# Swaps in an antibody Fv against a Paenibacillus ubiquitin-like protein

The target is a ubiquitin-like domain-containing protein from an unclassified Paenibacillus: MQSAIITFIINSGQTETVQDLEISLGITLKQLLVLLQTAYLLPEQHQFKCEFSATGEEWNSLEDGEMLSNVIFGDGSLIRIILI

The starting Fv, numbered sequentially along each chain, is: VH: QVQLVQSGSELKKPGASVRISCKASGYTFTDAAINWVRQAPGQGLEWMGWIYPKIGKPTYAQAFTGRFVFSLDTSVNTAYLQINSLEAGDTAVYYCARAIPGKAGTLDYWGQGTLVTVSS VL: QSALTQPPSASGSPGQSVTISCTGTSSDVEDMNLLSWYQQHPGSAPKLIIYEVSKRPSGVPDRFSGSKSGNTASLTVSGLQAEDEADYYCSSLTLSGKIVFGGGTKLTVL

Structure prediction before any mutation:
């Protein structure tokens, strides 16, 4: 099961935090959000809009059931998480 | 070498309280959550919850949101489980276990267990 | 635990392979990607033997392997040895942010 270093951009409307984390790619987005919540990097019981980008220039929707390995192939990809 | 060492067995009467300690060594205590797991005699493993020393806020499984209290003393790298108003059904072995750093839910090191017996 | 179902027992002879299943019974554990296996000998603490479905911690022999298909994870013990006689528990981080254990499987070496 492959891992990658992903840059997380977490946006709560007024603030934005950026953090690099090594993440297993053999999980879904839904599971990744739970891992981030249990690490206290995301609040519990919130709705999230998630997008991914290889370069930070183009962003595509990332859905709850998507396996990360389907869209992320190595280090340096970005995931943007917007609290709703 | 990561080690979790628990306090010794306890014999208690119903209505009493008990506090179990879990002293951690061999890693940075604030980097990993301490989980508590119960095993009643002849029964399976039951997750009770965790406490993350960096945050200090416990998370409890639904069945353990009352008489069970997790706490920490980071000055001595120790987690505690307190059980109040003991009942006969609390007779069990109680384990502390460390989550792999950054991988919640994966318990790579366990304490030896503490037997609590509640008898009239 | 009702969310992860294991058979209560399994058995095999020395040298054979035995497979223990763990089936998710609710949407909370549907994907099974964060599934671990623990071995527990009588009188001892559980020991992590598999995490993230198929990864082995350092020191766990490669005759222990894990896999999944759909909502069922499998632990396979190949080259079965007498010391493999133990209780085996699957466990998962759930989508609600909690941990659940299966009910356990007693493995007997004949």
């Amino acid at each position: 099961m492959q891992s990658a270093i992903i840059t997380f951009i977490i946006n709560s409307g007024q603030t934005e935090t950026v953090q690099d984390l090594e993440i297993s790619l053999g999980i879904t987005l839904k599971q990744l959000l739970v891992l981030l919540q249990t690490a206290y990097l995301l609040p519990e019981q919130h709705q999230f809009k998630c997008e991914f980008s290889a370069t930070g220039e183009e962003w595509n929707s990332l859905e709850d059931g998507e396996m990360l390995s389907n869209v992320i192939f190595g280090d340096g990809s970005l995931i943007r998480i917007i609290l709703i | 070498q990561v080690q979790l060492v628990q306090s010794g067995s306890e014999l208690k009467k119903p209505g009493a309280s008990v506090r179990i300690s879990c002293k951690a060594s061999g890693y940075t205590f604030t980097d990993a959550a301490i989980n508590w797991v119960r095993q009643a005699p002849g029964q399976g493993l039951e997750w009770m919850g965790w406490i993350y020393p960096k945050i200090g806020k416990p998370t409890y499984a639904q069945a353990f949101t009352g008489r069970f209290v997790f706490s920490l003393d980071t000055s001595v790298n120790t987690a505690y489980l307190q059980i109040n108003s003991l009942e006969a059904g609390d007779t069990a072995v109680y384990y502390c276990a460390r989550a792999i750093p950054g991988k919640a839910g994966t318990l790579d090191y366990w304490g030896q267990g503490t037997l609590v017996t509640v008898s009239s | 635990q009702s969310a992860l179902t294991q058979p209560p027992s399994a058995s095999g002879s020395p040298g054979q392979s035995v497979t223990i299943s763990c089936t998710g019974t609710s949407s909370d554990v549907e994907d099974m990607n964060l599934l671990s296996w623990y071995q527990q000998h009588p009188g001892s603490a559980p020991k992590l033997i598999i995490y993230e479905v198929s990864k082995r911690p350092s020191g766990v022999p490669d005759r222990f392997s894990g896999s999944k298909s759909g909502n069922t994870a499998s632990l396979t013990v190949s080259g079965l040895q007498a010391e493999d006689e133990a209780d085996y528990y699957c466990s998962s981080l759930t989508l609600s942010g909690k941990i659940v254990f299966g009910g356990g499987t007693k493995l007997t070496v004949l």

All structures are computed, and every change in binding reflects a model's assessment of the predicted interface rather than a measurement.

## Round 1: VH A33->Y

VH A33->Y, in CDR-H1, is predicted to be harmless. Alanine has no steady contact, whereas tyrosine rests against target T38 and hydrogen-bonds to its backbone. These additions bring no evident gain, so the starting design remains the template.

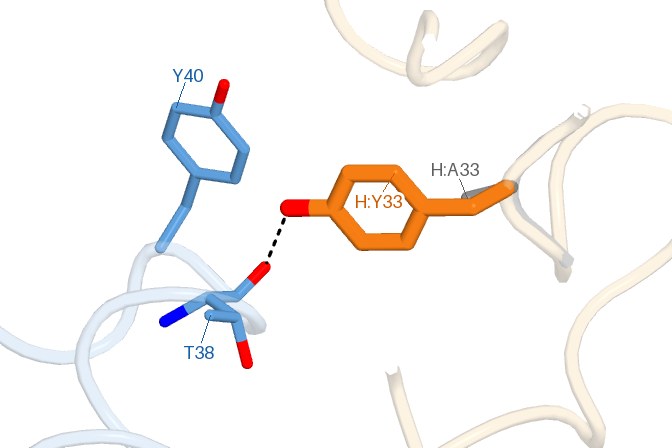
VH A33->Y beside target T38 and Y40, with the old side chain gray, the new one orange and target residues blue. In every panel, a dashed line is a polar contact in that particular model; the discussion ignores those that don't recur across predictions.

## Round 2: VL L34->H

The prediction for VL L34->H, in CDR-L1, is severely harmful. Leucine lies against target I27, Q31 and L35, but with histidine the Fv cannot be placed reliably. A polar ring probably suits this largely hydrophobic patch poorly.

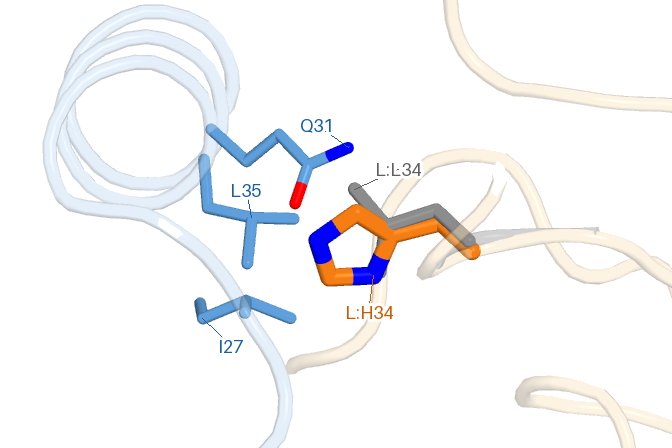
VL L34->H, overlaid on the template's pose, with target I27, Q31 and L35.

## Round 3: VH A104->L

VH A104->L, in CDR-H3, is predicted to be very harmful. Alanine sits against T38 on the target's helix, and leucine leaves no dependable model of the complex, suggesting too little room for a larger side chain.

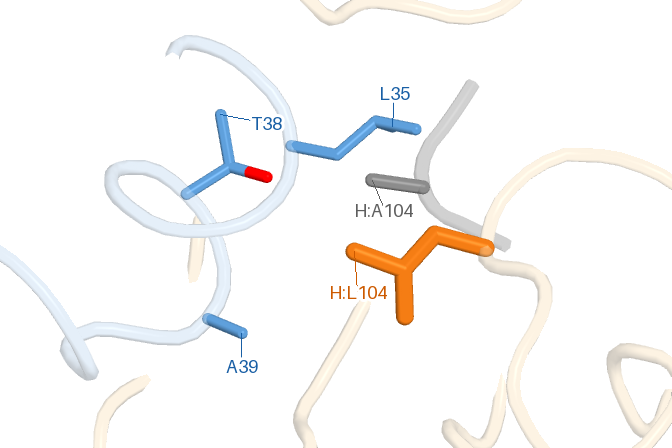
VH A104->L near target L35, T38 and A39.

## Round 4: VL L34->N

A strongly harmful effect is predicted for VL L34->N. The defined pose is lost, and with it leucine's fit against target I27, Q31 and L35. Asparagine is close to leucine in size, so this result and the histidine one point to a need for hydrophobicity.

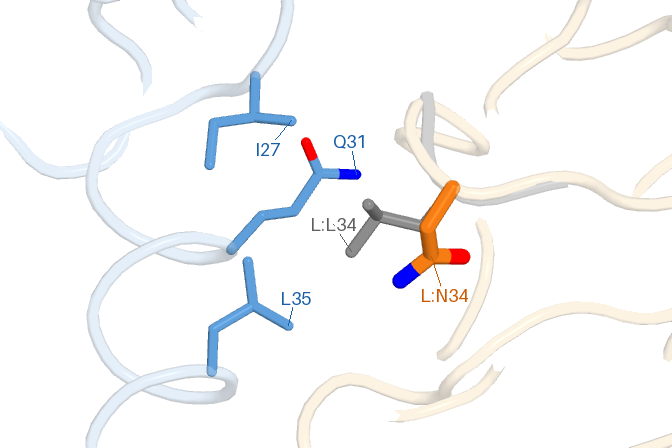
VL L34->N, superimposed on the template's pose, with target I27, Q31 and L35.

## Round 5: VH G102->L

VH G102->L is predicted to be very helpful and becomes the template. Glycine at this CDR-H3 position makes no lasting contact, while leucine reaches target L21 on a strand and L36 on the helix. It likely buries hydrophobic surface that the starting design leaves unused.

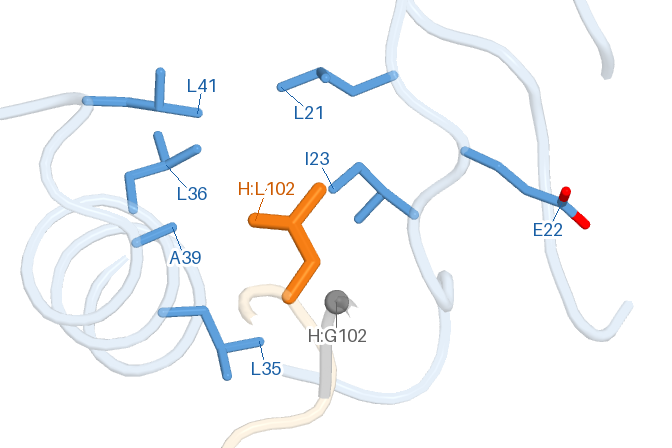
VH G102->L among target L21, E22, I23, L35, L36, A39 and L41.

## Round 6: VH A33->Y + VH K103->R

Together, VH A33->Y + VH K103->R are predicted to be helpful, and both are carried forward. Unlike alanine, tyrosine meets target T38 and hydrogen-bonds to the backbone of T38 and A39, while VH Y52 gains contact with A39. Arginine, like lysine, only grazes target L35. Tyrosine alone makes no difference on the starting template, so neither swap can claim the gain.

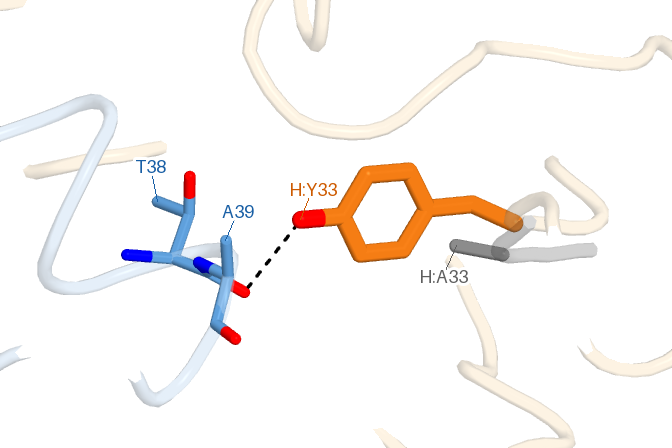
VH A33->Y with target T38 and A39.

## Round 7: VH Y33->Q + VH Y52->H

VH Y33->Q + VH Y52->H is a harmful pairing in the prediction. Glutamine keeps the backbone hydrogen bond to target T38 but loses the one to A39, along with the ring's contact with T38. Histidine, in CDR-H2, retains target Y40 but not A39. The smaller side chains may cover the helix end less well.

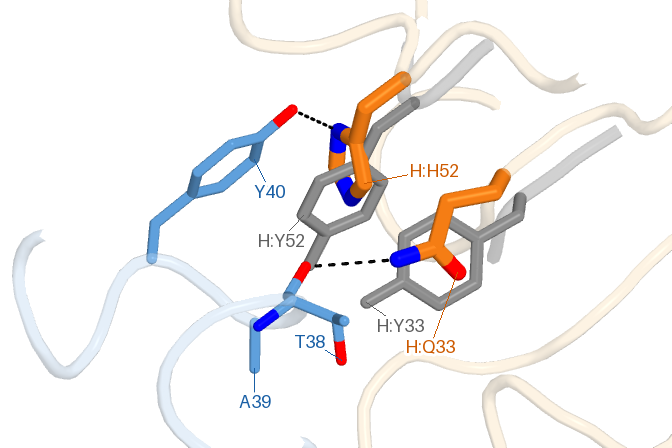
VH Y33->Q + VH Y52->H around target T38, A39 and Y40.

## Round 8: VL D31->H + VL N33->F

In CDR-L1, VL D31->H + VL N33->F is predicted to be harmful. Histidine makes a backbone hydrogen bond to target Q31, which aspartate only brushes. Phenylalanine keeps target I27 and Q31 and adds V34, but gives up asparagine's hydrogen bond to Q31 and its contacts with G26 and M67. VL L34 also trades target I27 for L35, and both VH Y52 and VH L102 lose contact with parts of the helix, suggesting a wider shift.

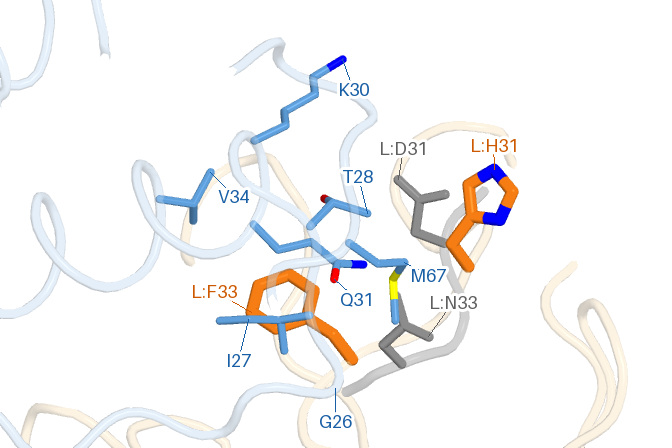
VL D31->H + VL N33->F with target G26, I27, T28, K30, Q31, V34 and M67.

## Round 9: VH A104->G

Removing a methyl group through VH A104->G is predicted to be helpful, giving a new template. Alanine by now only skims target L35 and T38, and glycine skims just L35. The gain appears nearby, where VH L102 adds target I23, A39 and L41, although VL L93 loses L35. Glycine plausibly lets CDR-H3 settle closer, consistent with the crowding inferred for leucine here.

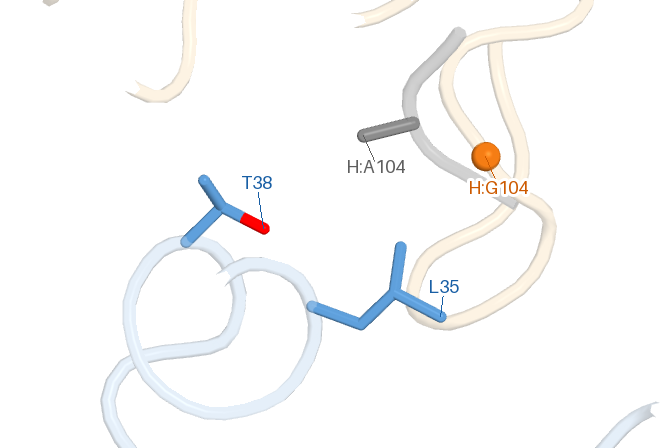
VH A104->G beside target L35 and T38.

## Round 10: VH P101->I + VH R103->G

The model finds VH P101->I + VH R103->G harmful. Isoleucine contacts target A39 more fully than proline, but glycine forfeits the salt bridge and backbone hydrogen bond that arginine makes with target E22 in this template. VH L102 also slips from target I23 and L41. Losing either the charged anchor or proline's rigidity could be responsible.

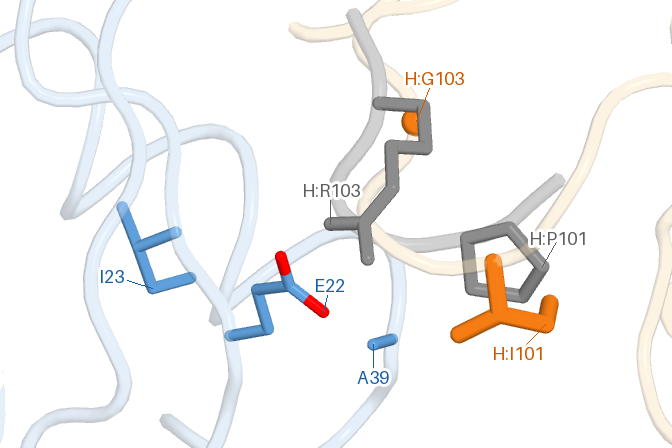
VH P101->I + VH R103->G near target E22, I23 and A39.

## Round 11: VL L95->Y

VL L95->Y, in CDR-L3, is expected to be harmless. Tyrosine preserves leucine's contacts with target K30 and Q31 and extends to V34. The site seems to accommodate a ring without rewarding it, and the template keeps leucine.

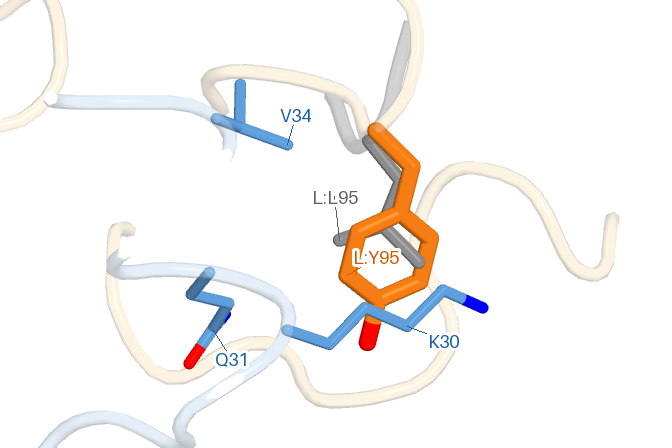
VL L95->Y against target K30, Q31 and V34.

## Round 12: VL V53->S

The CDR-L2 swap VL V53->S is computed to be harmless and is not retained. Valine has only a marginal contact with target M1, and serine has no steady one, so little is probably at stake.

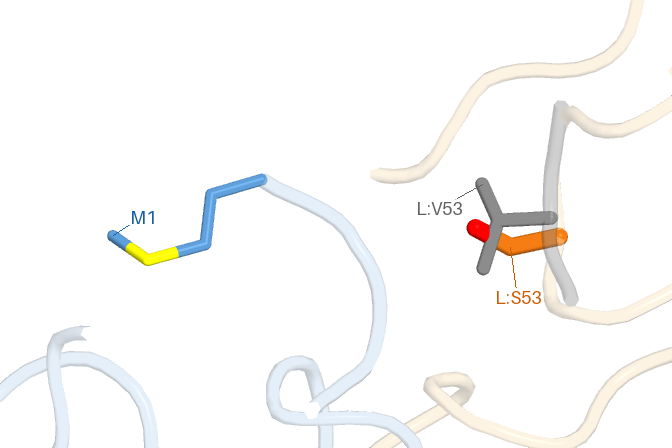
VL V53->S near target M1.

## Round 13: VH I55->V

Shortening a CDR-H2 side chain with VH I55->V is predicted to be harmless. Both residues lie against target Y40, so the extra carbon appears dispensable. The template is unchanged.

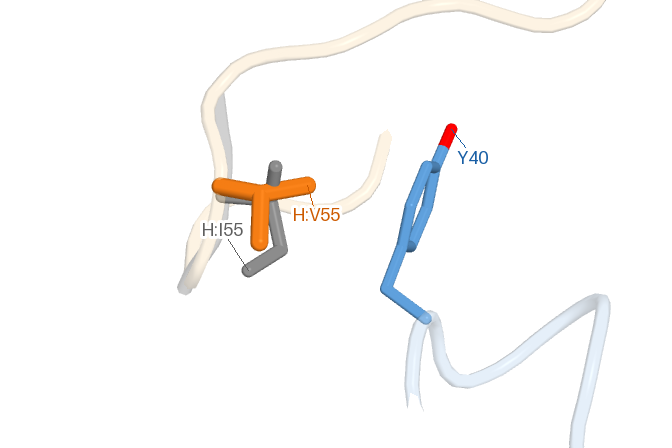
VH I55->V beside target Y40.

## Round 14: VH Y52->W

For VH Y52->W, the predicted effect is neutral. Tryptophan covers target A39 and Y40 as tyrosine does, although VH Y33 loses its hydrogen bond to A39 and VH K57 leaves Y40. Either large aromatic seems adequate, and tyrosine stays.

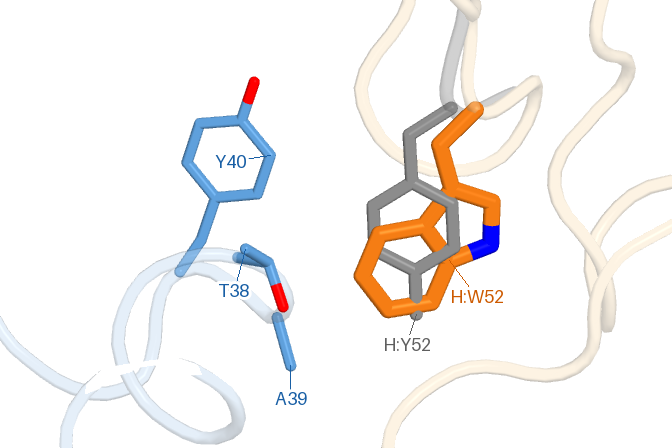
VH Y52->W with target T38, A39 and Y40.

## Round 15: VH L102->V + VL K55->R

VH L102->V + VL K55->R is predicted to be harmful. Leucine spans target L21, I23, L35, L36, A39 and L41, whereas valine reaches only I23. In CDR-L2, arginine touches target Q2 in place of lysine's contact and backbone hydrogen bond with M1. An underfilled hydrophobic pocket is a plausible cause, though the swaps are not separated.

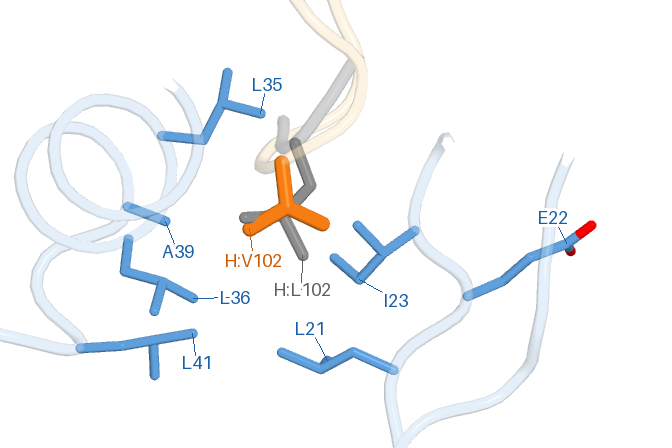
VH L102->V among target L21, E22, I23, L35, L36, A39 and L41.

## Round 16: VH G104->K + VL V53->F

The combination VH G104->K + VL V53->F is predicted to be severely harmful. Glycine and valine only lightly touch target L35 and M1, respectively, yet their bulkier replacements leave no trustworthy pose. Crowding at VH 104 would fit the earlier rounds, but phenylalanine may contribute too.

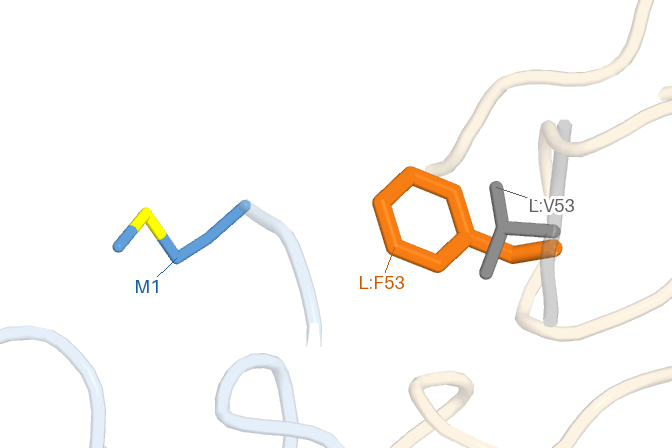
VL V53->F near target M1.

## Round 17: VL G97->N

VL G97->N, in CDR-L3, proves very harmful in the prediction. Glycine just brushes target V34 and T38, while asparagine presses against T38 and VH L102 loses target L41. These modest contact changes do not explain so large an effect, though the loop may need glycine's flexibility.

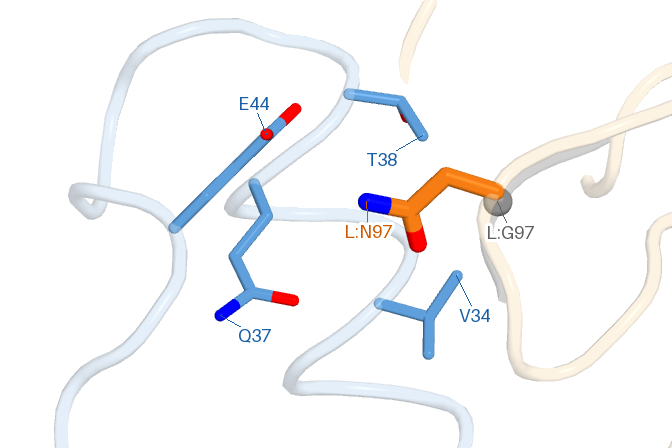
VL G97->N with target V34, Q37, T38 and E44.

## The resulting design

The best design is the template from round 9, carrying VH A33->Y + VH G102->L + VH K103->R + VH A104->G. Its interface is confidently modelled and predicted to be far better than the starting one.

Its sequence is: VH: QVQLVQSGSELKKPGASVRISCKASGYTFTDAYINWVRQAPGQGLEWMGWIYPKIGKPTYAQAFTGRFVFSLDTSVNTAYLQINSLEAGDTAVYYCARAIPLRGGTLDYWGQGTLVTVSS VL: QSALTQPPSASGSPGQSVTISCTGTSSDVEDMNLLSWYQQHPGSAPKLIIYEVSKRPSGVPDRFSGSKSGNTASLTVSGLQAEDEADYYCSSLTLSGKIVFGGGTKLTVL

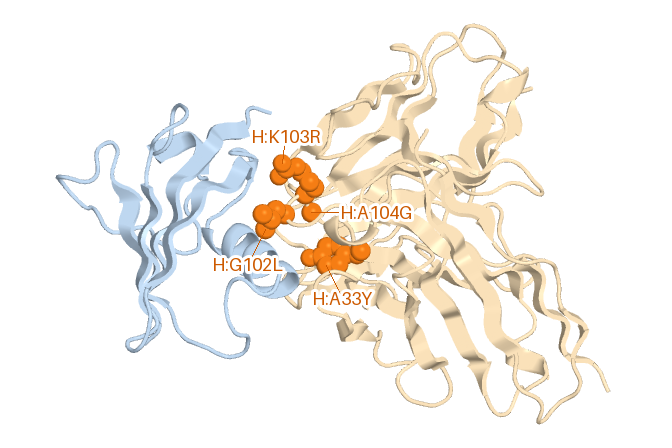
The final complex, with the target pale blue, the binder pale orange and side chains that differ from the start as orange spheres.

## What the target wants from a binder

The predictions favor hydrophobic side chains at two sites: leucine at VH 102, between the target's L21–I23 strand and its helix, and leucine at VL 34, against target I27 and Q31. They also favor glycine at VH 104 and VL 97, where the loops pass close to the helix.

Around target T38, A39 and Y40, the preferred design places aromatics at VH 33, 50 and 52. Its polar anchors include VH R103 to target E22, VL N33 to Q31 and VL K55 to M1, although their individual worth is not isolated. VH I55, VL V53 and VL L95 tolerate valine, serine and tyrosine, respectively, without gain.

The predictions argue most strongly against polar residues at VL 34, bulk at VH 104 and asparagine at VL 97, and they suggest keeping the side chain at VH 102 long enough to fill its pocket.